# A nanobody against 2-deoxy-D-gluconate 3-dehydrogenase

The binder, a 124-residue nanobody, covered a surface formed by two helices, a strand and short adjoining loops of 2-deoxy-D-gluconate 3-dehydrogenase from Verrucomicrobiales. All structures here were predicted, and every binding outcome was inferred from them without measurement.

Target sequence: MTGPKTALITGANGGIGSALSRKLHSAGTRLVLVGRNEDALKNLSSELGAKSLFCDFTHPDEVASCITAAIEELGEIEAVAHCIGSILLKPAHLTSISDWQSVIDTNLNSAFYLLHHLGRPMSKSGGSIAFVTSAAAEKGLSNHEAIASAKAGLAGLTRSAAATYARNQLRINCVAPGLTDTPLAAPITGNESTRKFSEAMHPLGRLGTPSDIANALFFLLSPDNAWITGQTISVDGGLSSLQAK

Starting design: QVQLVESGGGLVQAGGSLTLSCVASGRTFRSYFMGWFRQAPGKEREFVAAISLSGDKTNYADSVKGRFTISRDDAKNTVYLQMNSLKPEETAVYYCAAGVSLRALERESDVLYWGQGTQVTVSS

A model of the two together, with the target as the first chain:
Amino acid sequence: MTGPKTALITGANGGIGSALSRKLHSAGTRLVLVGRNEDALKNLSSELGAKSLFCDFTHPDEVASCITAAIEELGEIEAVAHCIGSILLKPAHLTSISDWQSVIDTNLNSAFYLLHHLGRPMSKSGGSIAFVTSAAAEKGLSNHEAIASAKAGLAGLTRSAAATYARNQLRINCVAPGLTDTPLAAPITGNESTRKFSEAMHPLGRLGTPSDIANALFFLLSPDNAWITGQTISVDGGLSSLQAK
Amino acid sequence: QVQLVESGGGLVQAGGSLTLSCVASGRTFRSYFMGWFRQAPGKEREFVAAISLSGDKTNYADSVKGRFTISRDDAKNTVYLQMNSLKPEETAVYYCAAGVSLRALERESDVLYWGQGTQVTVSS
Repeated sequence: MTGPKTALITGANGGIGSALSRKLHSAGTRLVLVGRNEDALKNLSSELGAKSLFCDFTHPDEVASCITAAIEELGEIEAVAHCIGSILLKPAHLTSISDWQSVIDTNLNSAFYLLHHLGRPMSKSGGSIAFVTSAAAEKGLSNHEAIASAKAGLAGLTRSAAATYARNQLRINCVAPGLTDTPLAAPITGNESTRKFSEAMHPLGRLGTPSDIANALFFLLSPDNAWITGQTISVDGGLSSLQAK
Repeated sequence: QVQLVESGGGLVQAGGSLTLSCVASGRTFRSYFMGWFRQAPGKEREFVAAISLSGDKTNYADSVKGRFTISRDDAKNTVYLQMNSLKPEETAVYYCAAGVSLRALERESDVLYWGQGTQVTVSS
């Protein structure tokens, strides 16, 4: 499977973002890595020989500068994976307005800012953009109101943007993970009782790994898969679509 | 690519004032956060000041707060550093810098583009 020539990876120092970045590097892809954790990002960029940019995608001015710098570094950006996200597990009546807004900013608005600045440049030569949604947007899970709303909105944004840019051969898709063993999920995955409960919710009997998700993202970003656009691919061990017991 | 050219350096007495200018070439000046660093002889280059794209947010090193002011004029593709109440220890080469955030401009290693530098000498 052929990798893209160039890629921009946001959330690159997270579990999924770093796994994808390594996979793309092994396929010969030139990378620009974006993140907010300076030490982890610099370690990854040194490992991969890639340019790093420290940018908070919830701030529109930083997104504007970051995208300009990425285009100057890569020229044509053939692939983008947006791996920025957060987790909030609270019922609606306990979710503060500021927590709600933060979840929307991180999980939805950041993706819009990315499209706002990349839609036109990437329309010139086409390419592929992949977002990360969630099984929580596909199946009703209790105490997920904020994250489910943001990630369902992201799936809707994906379908509409895919339609808008299809004539330019710009493909836009999502991966919707189940619970994935990453630093972001450590409060859930680090507790044995909570971990075992979460494993049992997945019909395949385990949590996802960063590699499970990165493989699907790489598939969507590959120019070999140019007939796929406007789709959400669930990579969740059956969580969102199956009831095995 | 952005090319950055500083000017306005020179010799000034302690307690005096000086304005540095940095003119950017290229069409992407408005797309970058701008800042200033300085390097005294035998020392590492250190952060001085930074300004956002719109100019609505600024950041300063603690040692210069209240005495230095950064500003930008997008019509002239120029960023300025007004330096007041200068001290002899502020003798250094001053560098214009461009980056993608205020935080990125606080670390030398995160700066995207550097100017050539302009010498400021503060006599006692």

Residues are numbered sequentially along each chain, without an antibody numbering scheme. All mutations were in the binder, and each variant was built on and compared with the working design, the best up to that point.

## 1. R103P

Given R103P in CDR3, predicted binding dropped sharply. R103 had made no consistent contact with the target, yet the proline variant could not be placed reliably, so lost contacts did not explain the result. Proline restricts the backbone and removes its amide hydrogen, which may have distorted the loop. The starting design remained the working design.

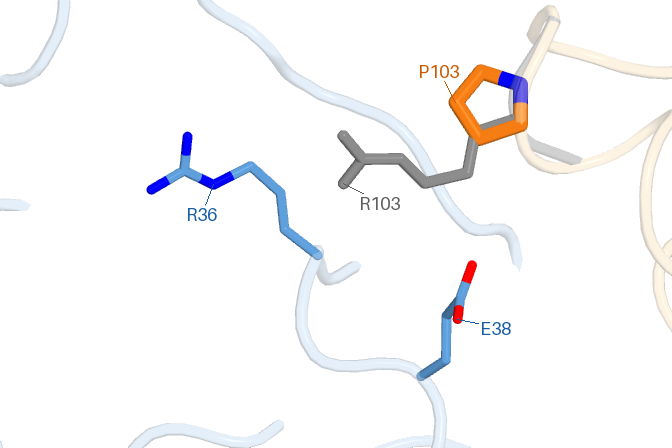
R103P laid onto the earlier design's pose near target R36 and E38, with the old side chain gray, the new one orange and target residues blue. Throughout, dashed lines are the polar contacts of just the one model drawn; the text follows the consensus of the predictions, so the two can differ.

## 2. S109F

With S109F in CDR3, the modelled affinity was lower than that of the working design. Serine had hydrogen-bonded to target K42, whereas phenylalanine only grazed it. The ring has no polar group and apparently gained too little packing to replace that bond. The mutation was discarded.

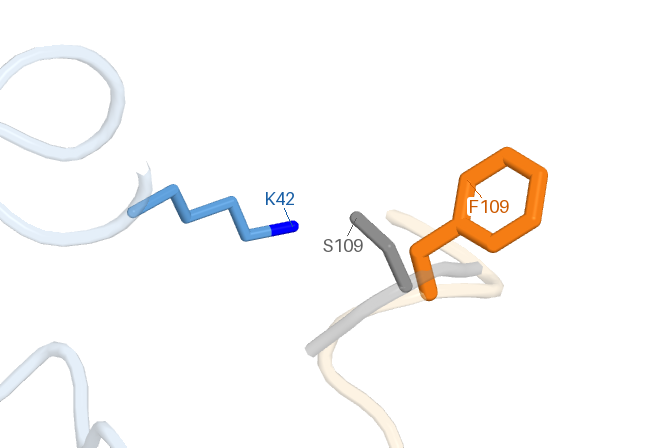
S109F beside target K42.

## 3. T28R and F33R

Due to T28R and F33R, both in CDR1, the predicted interaction was severely undermined. T28 had rested on target T68 and hydrogen-bonded to E72, while F33 had lain against D61, E62 and S65. Arginines might seem suited to this acidic helix, but the variant had no dependable pose. Fit may have mattered more than charge, although neither mutation was tested alone. Neither was kept.

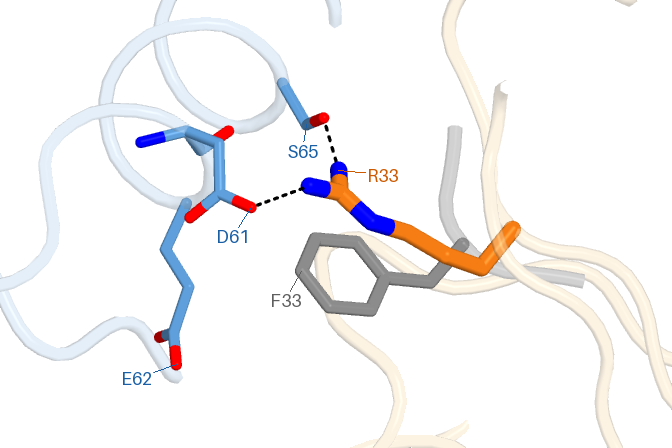
F33R with target D61, E62 and S65.

## 4. K57R and S109R

Given K57R in CDR2 and S109R in CDR3, predicted binding rose. K57 had lacked a stable contact, but R57 formed a salt bridge with target D61, perhaps helped by the reach of its broad guanidinium group. Where S109 had only hydrogen-bonded to target K42, R109 packed against that lysine, made a backbone hydrogen bond with it and formed a salt bridge with D39. Either mutation could have supplied the gain, and both entered the working design.

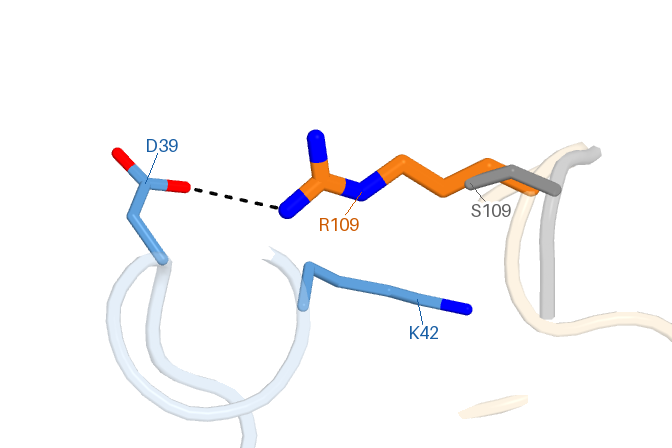
S109R with target D39 and K42.

## 5. Y32H

Relative to the working design, Y32H in CDR1 lowered the computed affinity. Tyrosine had packed against target T68, A69 and E72 and hydrogen-bonded to E72. Histidine kept the bond but lost the packing, and a new backbone hydrogen bond between binder G99 and target S65 did not compensate. The larger ring probably fitted this helix face better, and Y32 stayed.

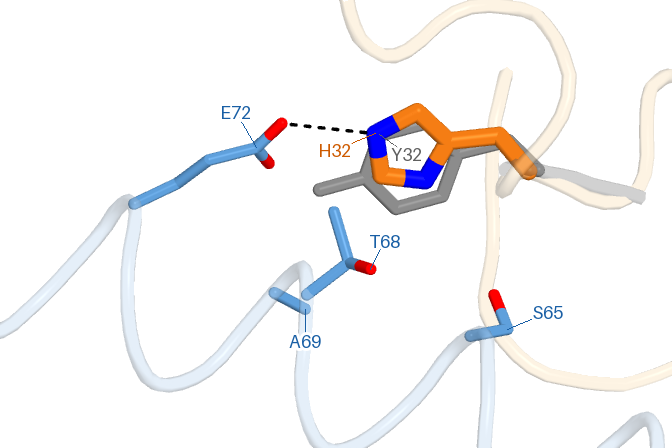
Y32H with target S65, T68, A69 and E72.

## 6. S31Q and R103N

Due to S31Q in CDR1 and R103N in CDR3, the modelled interaction was undermined. Q31 retained serine's backbone hydrogen bond with target S65 and its packing on T68, and added a hydrogen bond to T68. In the working design, R103 had come to lie against target F54, though near the like charge of R36; N103 made no lasting contact. Losing that packing may have outweighed the new bond, but the two effects could not be separated. Both mutations were set aside.

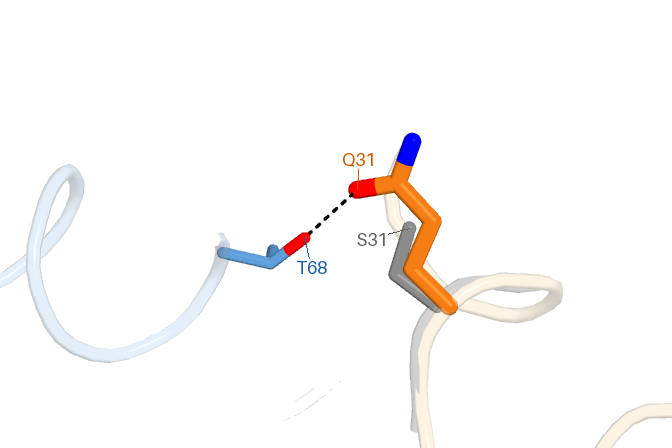
S31Q beside target T68.

## 7. S52I and Y113R

Given S52I in CDR2 and Y113R in CDR3, predicted binding fell steeply. Binder residue 52 only brushed target D61, whether serine or isoleucine. R113 replaced tyrosine's hydrogen bond to target E72 with a salt bridge. Elsewhere, binder R103 gained a salt bridge with target E62, while binder R57 lost its own with D61. The isoleucine may have disturbed CDR2, but these contacts did not readily account for so large a fall. The working design was unchanged.

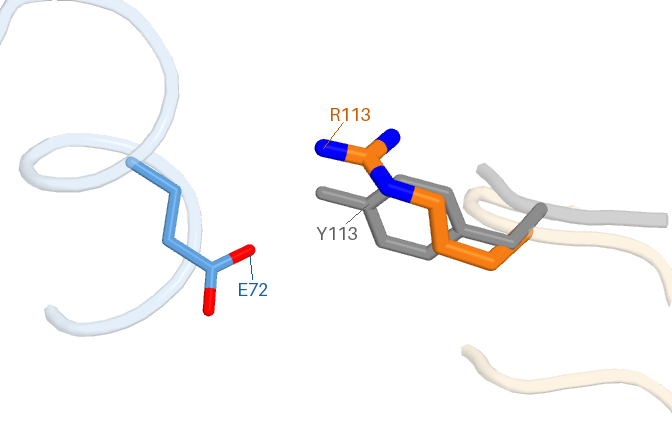
Y113R beside target E72.

## 8. D110Y

With D110Y in CDR3, the predicted affinity was raised over that of the working design. Aspartate had formed a salt bridge with target K42. Tyrosine gave that up, packed against E38, L41 and F54, and hydrogen-bonded to the backbone of E38. Binder G99 also gained a backbone hydrogen bond with target S65, and binder V100 gained packing on C55. Covering the nonpolar L41 and F54 with a ring was probably worth more than the ion pair. Y110 was carried forward.

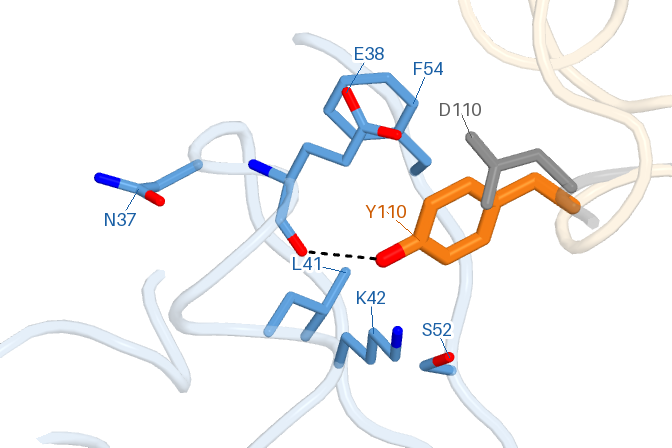
D110Y with target N37, E38, L41, K42, S52 and F54.

## 9. F33W and S101I

Due to F33W in CDR1 and S101I in CDR3, the computed interaction was badly undermined. F33 had packed on target D61, E62 and S65, while S101 had hydrogen-bonded to the backbone of target F54 and touched C55 and E62. No trustworthy pose emerged for the variant. Both replacements were bulkier and could have crowded the area around E62, and isoleucine also lacked serine's hydroxyl. Either could have been responsible, and both were discarded.

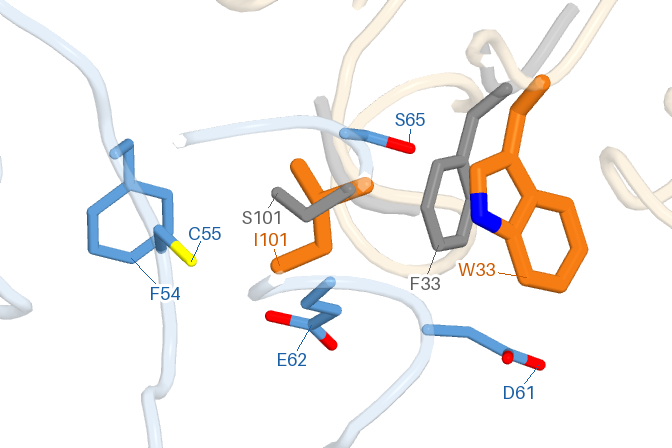
S101I and F33W with target F54, C55, D61, E62 and S65.

## 10. Y32H and G99L

Given Y32H in CDR1 and G99L in CDR3, predicted binding dropped sharply. H32 kept the hydrogen bond to target E72 and the packing on T68 and A69, lost packing on E72, and both packed on and hydrogen-bonded to S65. L99 preserved glycine's backbone hydrogen bond with S65.

The surroundings shifted as well. Binder T28 gained packing on target E72, while binder S101 and R103 gained a hydrogen bond and a salt bridge, respectively, with E62. However, binder S31 lost its backbone bond with target S65, F33 its packing on E62, and V100 its packing on target L53. Y32H alone had cost less in an earlier background, suggesting that the leucine added strain. Neither mutation was retained.

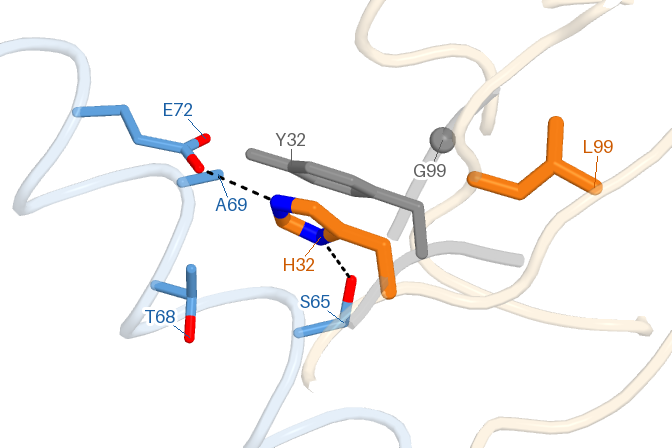
Y32H and G99L with target S65, T68, A69 and E72.

## 11. R109T

With R109T in CDR3, the modelled affinity was neither clearly raised nor lowered. By then, R109 no longer bridged to target D39 and was packing against K42, close to its like charge. Threonine hardly reached K42, so lost packing and relieved repulsion may have roughly cancelled. The working design kept R109.

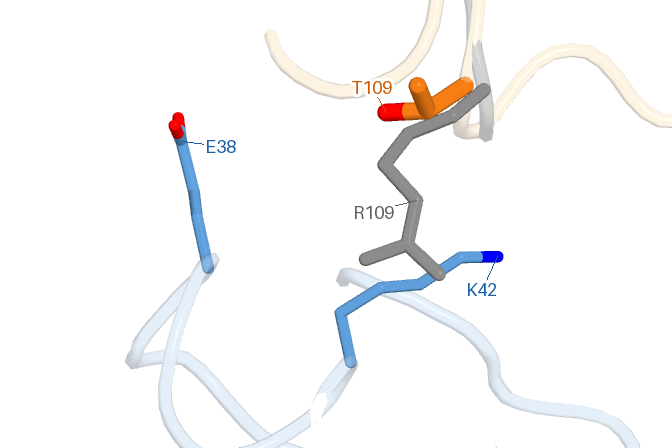
R109T near target E38 and K42.

## 12. R109Y

Due to R109Y in CDR3, the predicted interaction was reinforced. Tyrosine preserved the packing on target K42 without arginine's positive charge and added a hydrogen bond to S45. Binder T28 also gained packing on target E72, and binder L112 on target K51. Since phenylalanine had fared worse than serine here, the hydroxyl may have been important, although that comparison came before Y110 was present. Y109 joined the working design.

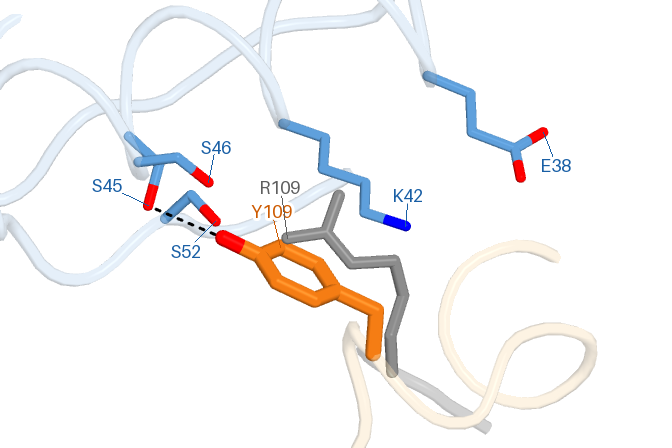
R109Y with target E38, K42, S45, S46 and S52.

## 13. S31I and A104P

Given S31I in CDR1 and A104P in CDR3, predicted binding fell heavily. S31 had made a backbone hydrogen bond with target S65 and packed on T68, while A104 had rested on target F54. The variant's placement was too uncertain to assign new contacts. A branched isoleucine could have crowded the helix, or proline could have reshaped CDR3. Neither was tested alone, and neither was kept.

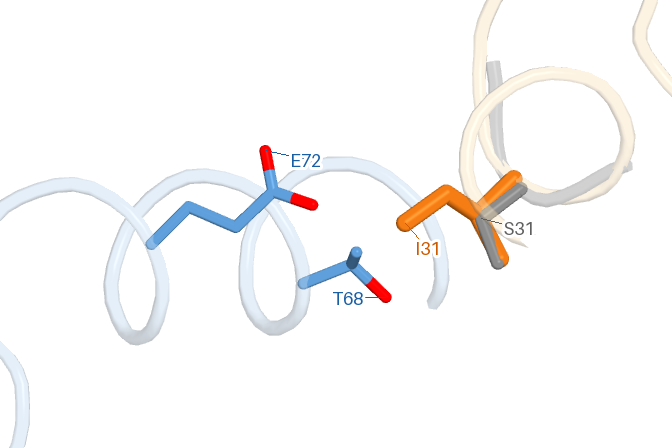
S31I laid onto the earlier design's pose near target T68 and E72.

## 14. V100N

Relative to the working design, V100N in CDR3 greatly lowered the computed affinity. Valine had nestled among target L53, C55, S65 and C66. Asparagine hydrogen-bonded to the backbone of F54 but kept only the packing on S65. Binder T28, Y32 and S101 also lost packing on target E72, A69 and C55, respectively. A polar amide was probably a poor match for this largely nonpolar patch, and V100 stayed.

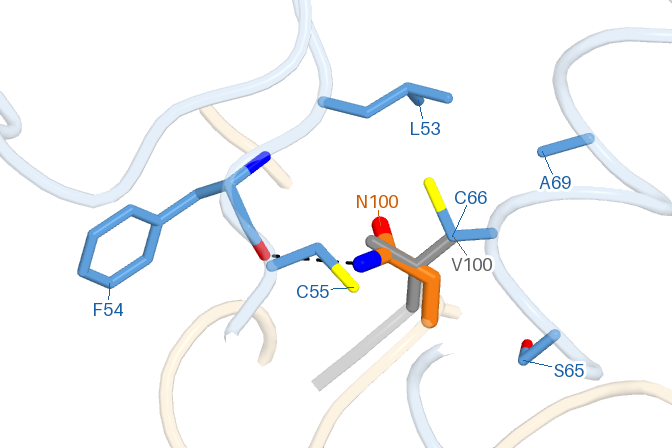
V100N with target L53, F54, C55, S65, C66 and A69.

## The final design and what the target favored

The best design was variant 12, which differed from the start by K57R, S109Y and D110Y. Its modelled interface was confident, and its predicted binding was far better than the starting design's.

Final design: QVQLVESGGGLVQAGGSLTLSCVASGRTFRSYFMGWFRQAPGKEREFVAAISLSGDRTNYADSVKGRFTISRDDAKNTVYLQMNSLKPEETAVYYCAAGVSLRALEREYYVLYWGQGTQVTVSS

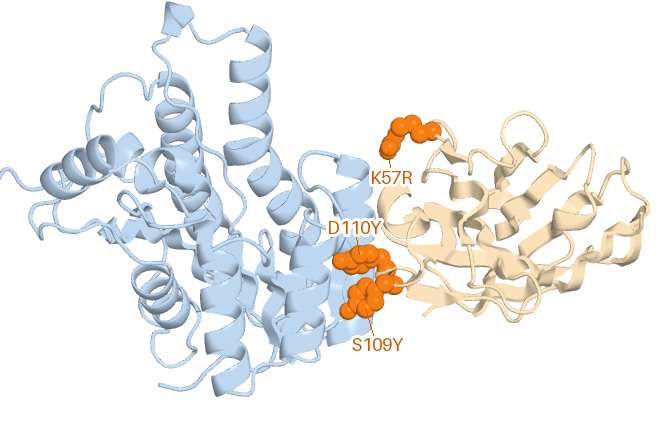
The whole final complex, with the target pale blue, the binder pale orange and the side chains that differ from the start as orange spheres.

The predictions favored nonpolar cover for the middle of the site, with binder V100 against target L53, C55 and C66, and Y110 against L41 and F54. Beside them, binder position 109 did best with tyrosine, which lay on target K42 and hydrogen-bonded to S45. Along the other helix, the larger ring of binder Y32 was preferred to histidine against target T68, A69 and E72.

The best model also retained binder T28, F33 and Y113 along that helix, small residues at 31, 99 and 101, and R103 and A104 on target F54. Its salt bridges joined binder R57 to target D61 and binder R107 to target E38. None of these was isolated by a variant except R103, so their individual importance was less certain.

The predictions argued against a polar amide at binder position 100, phenylalanine at 109 in the starting background, and proline at 103. More tentatively, they disfavored proline at 104, extra bulk at 31, 33, 99 or 101, and arginines at 28, 33 or 113, even though the target helix facing them was acidic.